Reading the interface of a minibinder for an aphid RGS domain

The surface this binder covers is a largely helical face of an RGS domain-containing protein from Aphidomorpha. Acidic and basic side chains lie across it, interspersed with a few nonpolar ones. All structures and effects below come from computational prediction, and real binding may differ.

The target sequence is: MSSCVPCGDPCSSVSKDDLDRWTNSLKHVLANQTATKMFEVYLQACKLDSAEILELWKMCDGLLRYVHHKKIENETSRIKNDYIAIVECAGEVEGLTEHQLRRLEETKTSGPKKILARVEKLRQTAYELMQHDYGLFRKKLLKDHKIAKK

The starting binder, 93 residues long, is: MSEEEDELIEQMLRAFKAGEDEEVIELIREFVRIASSRKSVAIILAMIRVRMEARLREEAGGDEEAEDEDEERLDRIIQRARELVEAELERRR

The predicted pose of the binder on its target:
Amino acid sequence: MSSCVPCGDPCSSVSKDDLDRWTNSLKHVLANQTATKMFEVYLQACKLDSAEILELWKMCDGLLRYVHHKKIENETSRIKNDYIAIVECAGEVEGLTEHQLRRLEETKTSGPKKILARVEKLRQTAYELMQHDYGLFRKKLLKDHKIAKK
Amino acid sequence: MSEEEDELIEQMLRAFKAGEDEEVIELIREFVRIASSRKSVAIILAMIRVRMEARLREEAGGDEEAEDEDEERLDRIIQRARELVEAELERRR
């Protein structure tokens, strides 16, 4: 969802209930695929660092959701392969310390339970790193809502 | 992610729902060709898998058996696409 052209074009189809949820917290945005896509488009259009951090978050969340349905022991190869991609992606984002990156690297040779615990922490870290840019997105949603209410 | 990459994901989803596994594989290969200058193949394939799984899970509406079948089928498609991509890269060395 982008801003509409100013010449009378409707700017938003976001319902009031959706707007209330998505401006309440980043957690509500990330729980909804439409809202997440809107956030992603905003981050890319504004060239904000959180665009890459959001991709990292999605990779972490995707692996964790997949494994939730499966037995960890049966998924060891997938867990290790996805973790390699996650660590590579983590090395490309802004906001992670060298210490954090080294701990991620050291965990590559660990068992699947330790890998998944590290991924859970990384997902939370990515979430926290995006909070400032979410604040900007939240302000834009509220601004667009005020215009649409006219 | 570029508008072209977004469109490829939509095409993959349509082909997947149509039962056209070979078309999904070819679309993944095209996505890799476009994106590989910016991201490793490992990252690209993980991105595709996560995005496809999220979309398919939403459409399954909580039907866990359908989700499991979709995930298994997508895994086979991704693995086949990986094999083809890696074989092509080896030939270019």

The binder meets the target mainly through helix 3, with help from helices 1 and 4 and a loop. Each candidate is made from the incumbent, the best design so far, and compared with it.

Q: What happens with R to E at position 49 and E to F at position 53?

A: Predicted affinity falls sharply. In the incumbent, these helix 3 residues meet a charged pair on the target: R49 lies against R78 and forms a salt bridge with D82, while E53 bridges to R78. The candidate has no reliable pose, plausibly because neither replacement can maintain its predecessor's bridge.

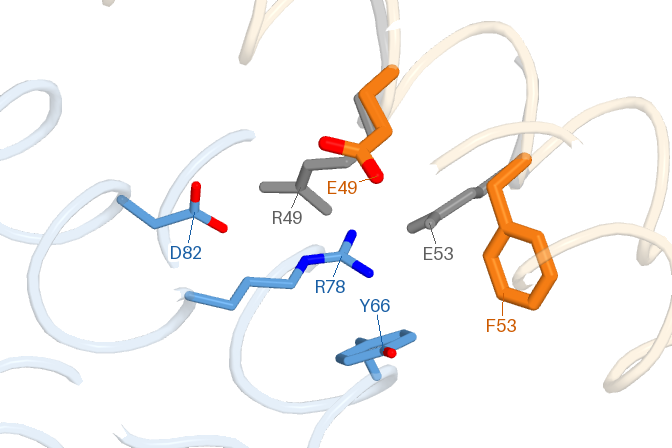
R to E at 49 and E to F at 53, overlaid on the earlier pose near target Y66, R78 and D82, with old side chains gray, new ones orange and target residues blue. These views use one predicted model apiece and draw its polar contacts as dashes; the discussion ignores those that don't recur across predictions.

Q: What does R to A at position 92, in helix 4, do?

A: The predicted effect is positive, and this becomes the incumbent. Neither side chain touches the target consistently, and binder V50 loses its contact with target K58, so the contacts do not explain the gain.

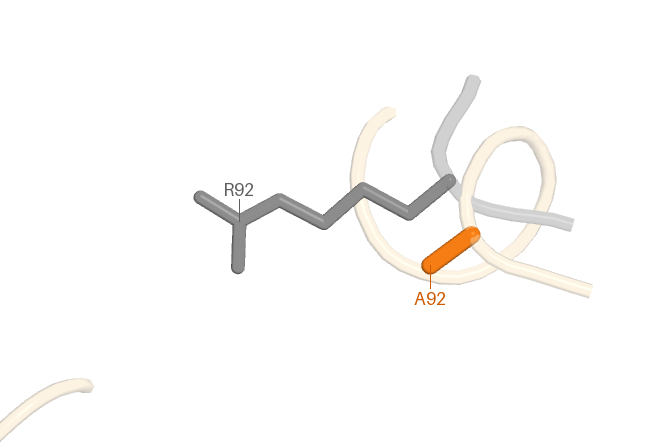
R to A at 92, with no target residue near enough to draw.

Q: How about R to M at position 57 with E to M at position 71?

A: This is a much poorer predicted binder, and it is discarded. R57 only grazes target R65 and Y66, while E71, in helix 4, rests against Y66 and pairs with K70. The model cannot place the candidate with confidence, and either mutation could be responsible.

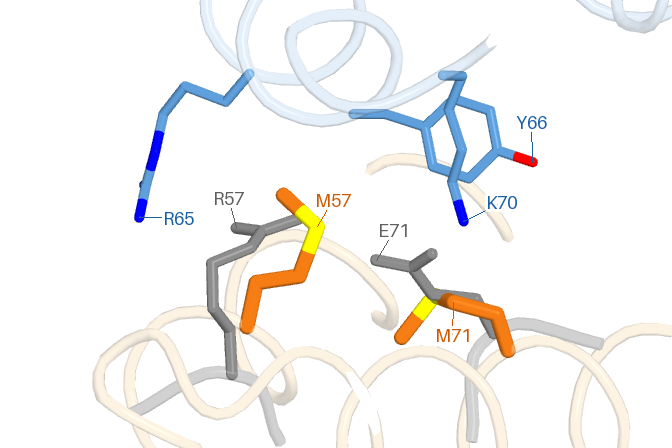
R to M at 57 and E to M at 71, beside target R65, Y66 and K70.

Q: What follows from D to K at position 6 and E to L at position 71?

A: Predicted affinity is about level, so the incumbent stays. D6, in helix 1, gives up its salt bridge with target K37, and L71 keeps none of the glutamate's contacts. The pose shifts, and binder R51 loses its bridges to target E40 and E55. New contacts may compensate: binder M1, I43 and A46 reach target E92, I84 and N81, respectively.

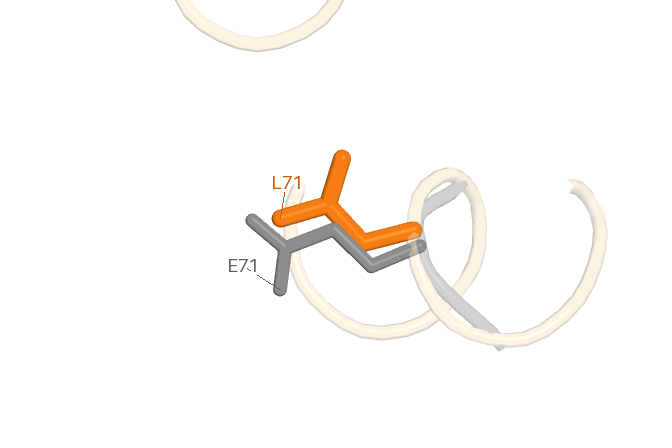
E to L at 71, with the old binder overlaid on the new pose and no target residue in drawing range.

Q: What about R to A at position 49 and E to V at position 53?

A: The predicted effect is strongly negative. Both original residues engage target R78, and the short nonpolar replacements leave no dependable pose. Losing the charge partner of R78 is a likely cause, though the two mutations cannot be separated.

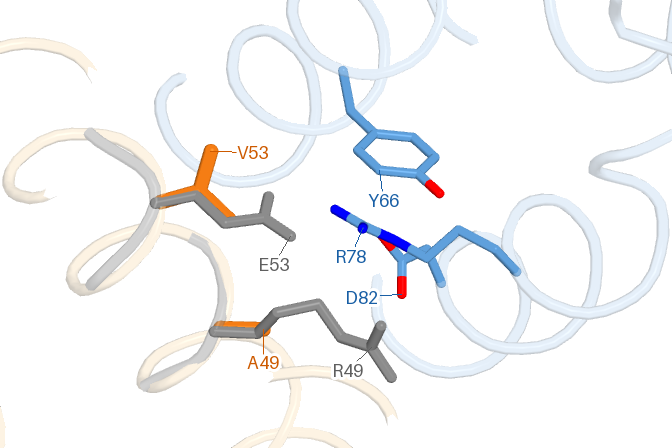
R to A at 49 and E to V at 53, overlaid on the earlier pose near target Y66, R78 and D82.

Q: How does E to W at position 58 fare?

A: Predicted affinity falls. E58, in helix 3, only brushes target Q33, yet with tryptophan the pose becomes uncertain. So light a contact hardly explains the loss.

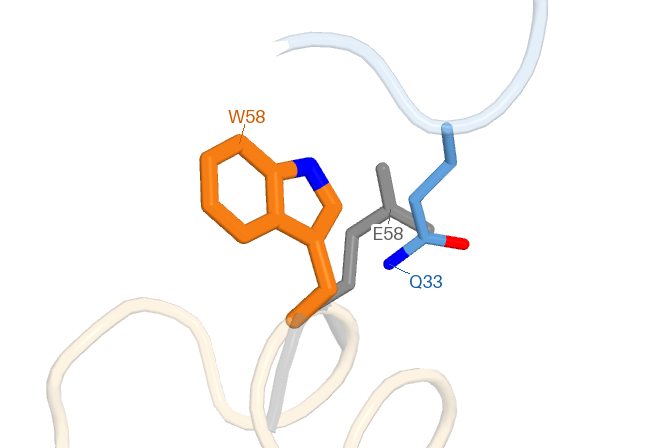
E to W at 58, overlaid on the earlier pose beside target Q33.

Q: And R to H at position 55 with E to L at position 58?

A: The candidate is a poorer predicted binder and is set aside. Both original residues skim target Q33, and their replacements yield no trustworthy placement. Their charges may matter more than these faint contacts suggest.

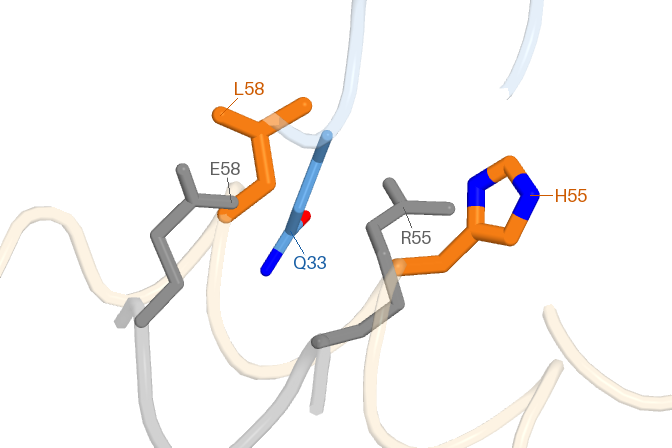
R to H at 55 and E to L at 58, beside target Q33.

Q: What comes of A to H at position 42 and E to Y at position 71?

A: Predicted affinity rises greatly, and both mutations are carried forward. A42, in helix 3, scarcely reaches target A85 and E88. Histidine lies against N81, I84 and A85 and hydrogen-bonds to the backbone of N81, so its polar ring seems to fill a space alanine leaves open. Y71 keeps the contact with target Y66, a reasonable partner for an aromatic ring, but drops the bridge to K70. Binder K39 also gains a salt bridge with target E92. Neither mutation can be credited alone.

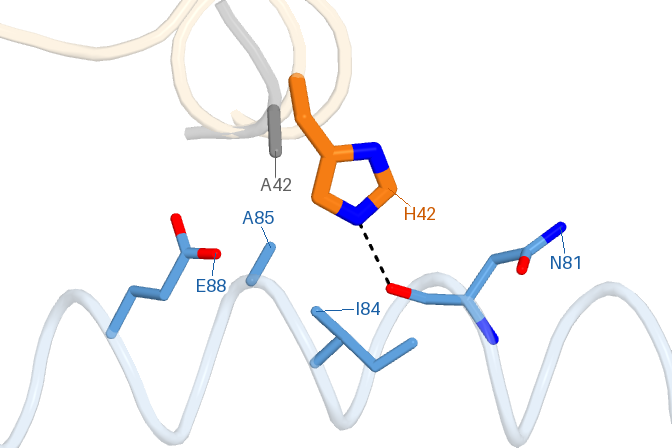
A to H at 42, among target N81, I84, A85 and E88.

Q: What is the effect of I to V at position 43 and V to A at position 50?

A: This is a better predicted binder and takes over as incumbent. Both helix 3 side chains shrink. V43 retains the contacts with target A85 and E88, while A50 keeps M59 and lets go of G62. In helix 4, E64 and D68 gain contacts with target H69, and Y71 with K70. Less bulk may let the binder settle more closely.

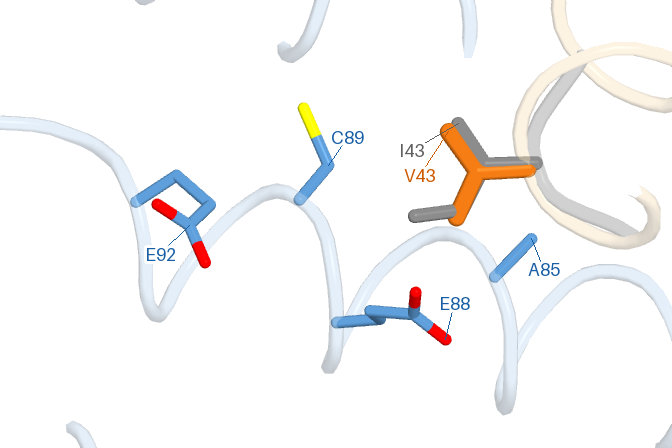
I to V at 43, near target A85, E88, C89 and E92.

Q: Where do E to L at position 53 and E to R at position 64 lead?

A: Predicted affinity drops steeply. Leucine cannot bridge to target R78 and only grazes D82. R64 trades the contact with target H69 for a salt bridge with E75. The pose shifts and binder H42 loses its hold on target N81, losses that the new bridge apparently cannot offset.

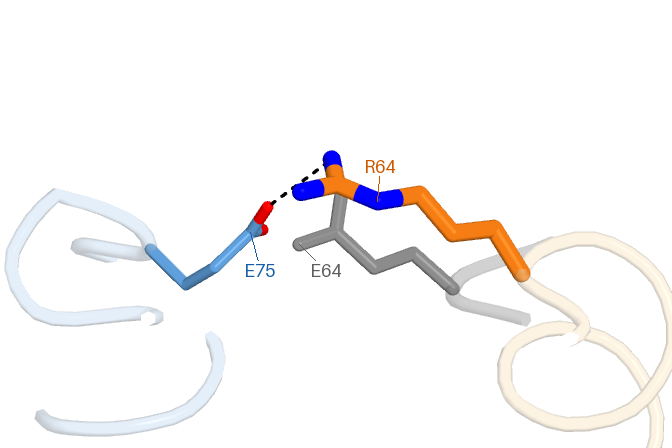
E to R at 64 near target E75, with the old binder overlaid on the new pose.

Q: What happens with E to Q at position 53 and E to D at position 58?

A: The predicted effect is negative. Q53 reaches target R78 with a hydrogen bond in place of the salt bridge, and D58 still touches Q33. Binder R49 and D75 gain bridges to target D82 and R78, respectively, but Y71 loses K70. The incumbent stays.

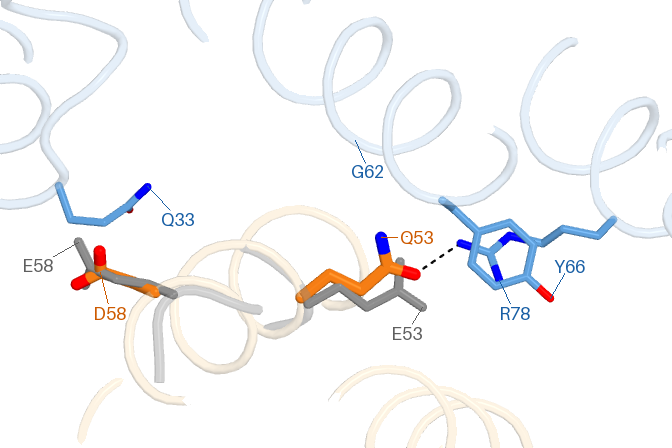
E to Q at 53 and E to D at 58, near target Q33, G62, Y66 and R78.

Q: What does E to Q at position 53 do alone?

A: Predicted affinity falls, so this mutation could account for the previous result. Q53 hydrogen-bonds to target R78 and the backbone of G62, with the same gains and loss elsewhere. Since glutamine is close to glutamate in size and shape, the missing negative charge is the likely cause.

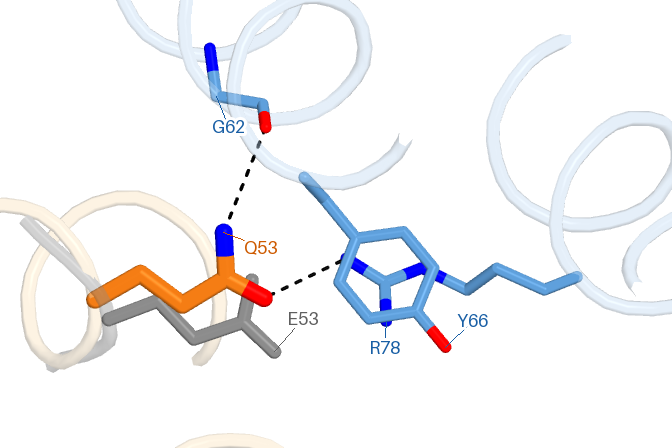
E to Q at 53, near target G62, Y66 and R78.

Q: And E to K at position 53?

A: The result is a far poorer predicted binder, with no convincing pose. Lysine puts a positive charge where glutamate pairs with target R78, presumably turning attraction into repulsion.

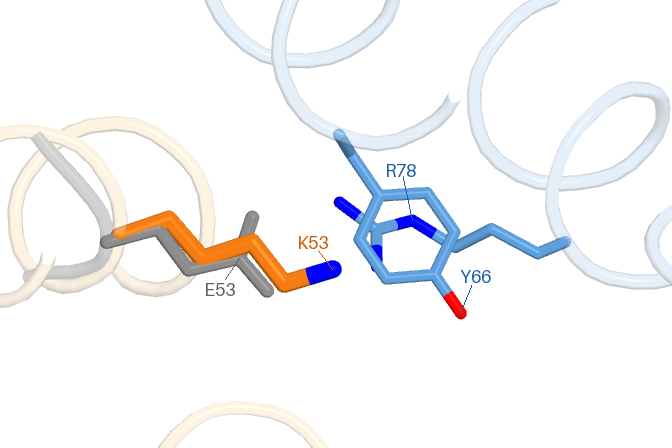
E to K at 53, overlaid on the earlier pose near target Y66 and R78.

Q: What about A to V at position 50, restoring the original residue?

A: Predicted affinity is essentially unchanged, and alanine stays. Either side chain touches target M59. With valine, binder M47 also reaches M59, and the backbone of A54 hydrogen-bonds to target Q33. This tolerance suggests that the earlier paired gain owes more to V43.

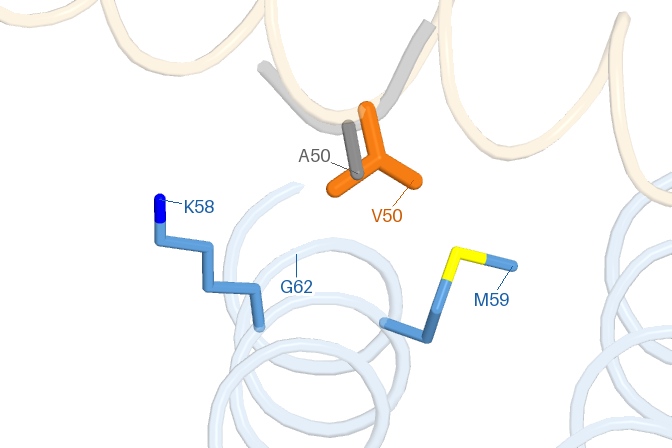
A to V at 50, near target K58, M59 and G62.

Q: How does E to R at position 58 fare?

A: The predicted effect is negative. Arginine touches target Q33 just as glutamate does, but binder E64 and D68 lose their contact and hydrogen bond with target H69, which E65 now touches. The cost may therefore be indirect, arising at helix 4.

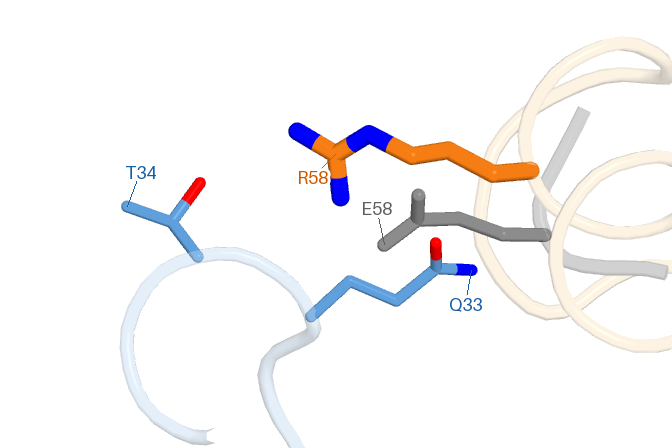
E to R at 58, beside target Q33 and T34.

Q: What follows from R to E at position 51 and R to K at position 57?

A: Predicted affinity falls a long way. R51, in helix 3, bridges to target E40 and E55 despite the nearby K37 and K58. Glutamate pairs with K58 instead but sits near the like charge of E40, while K57 loosens the contact with target R65. Because the R51 bridges vanish without net cost in an earlier candidate, repulsion or the second mutation may contribute here.

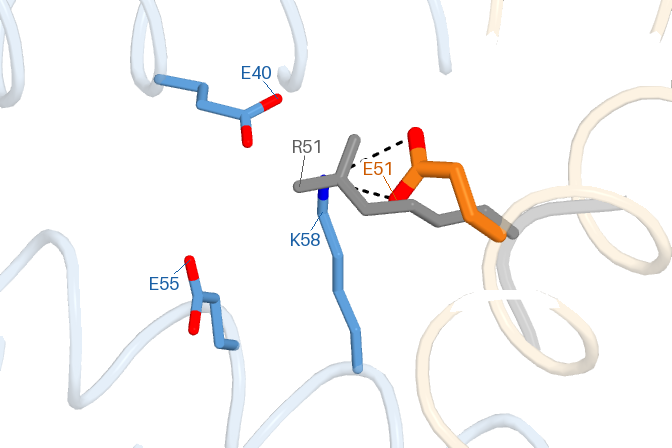
R to E at 51, among target E40, E55 and K58.

Q: What comes of H to P at position 42 and M to R at position 47?

A: This is a much poorer predicted binder, and it is not kept. Proline loses the hold on target N81 and I84, merely grazes A85, and may distort helix 3. R47 keeps the contact with target E55, adds M59 and bridges to E52, while binder Y71 loses K70. Proline looks the likelier culprit, but it is not tested alone.

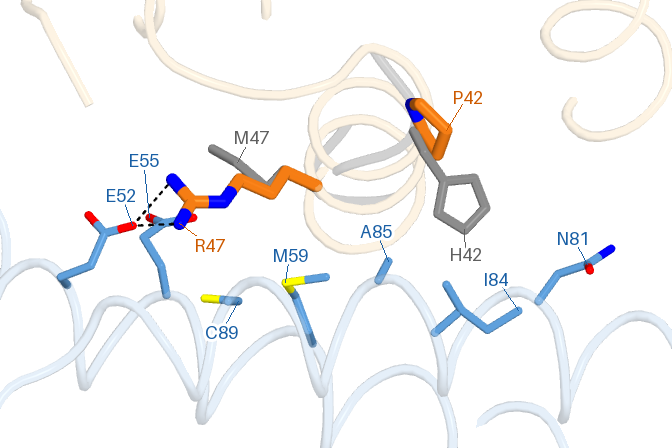
H to P at 42 and M to R at 47, near target E52, E55, M59, N81, I84 and A85.

The best design carries H42, V43, A50, Y71 and A92. It has a confidently modelled interface and is a far better predicted binder than the start.

Its sequence is: MSEEEDELIEQMLRAFKAGEDEEVIELIREFVRIASSRKSVHVILAMIRARMEARLREEAGGDEEAEDEDYERLDRIIQRARELVEAELERAR

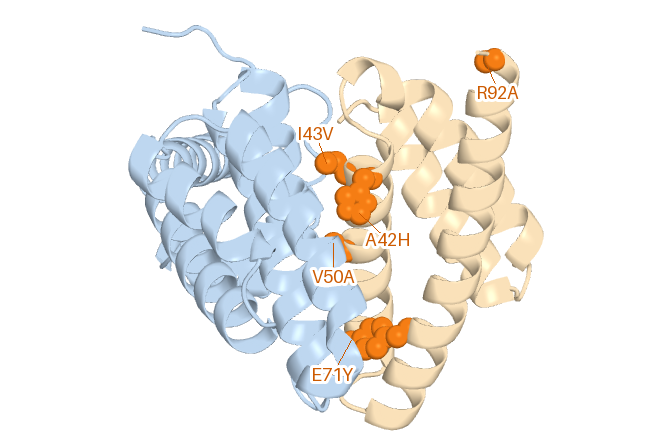
The whole final complex, with the target pale blue, the binder pale orange and side chains that differ from the start as orange spheres.

The predictions favor a binder whose helix 3 matches both the charges and the available space on this target. The clearest preference is for glutamate at binder position 53, facing target R78, since even glutamine falls short. They also favor histidine at 42 against target N81, I84 and A85, a compact valine at 43 against A85 and E88, and either alanine or valine at 50 against M59. In helix 4, tyrosine at 71 meets target Y66 and K70, with E64 and D68 beside H69. The evidence for 42 and 71 comes only from paired mutations, as does the case for keeping arginine at 49, 51, 55 and 57.

The predictions argue against neutral or positive residues at binder position 53 and against tryptophan or arginine in place of E58. Less certainly, they disfavor proline at 42 and an acid at 51. A new salt bridge is no assurance of higher predicted affinity when established contacts are lost along the way.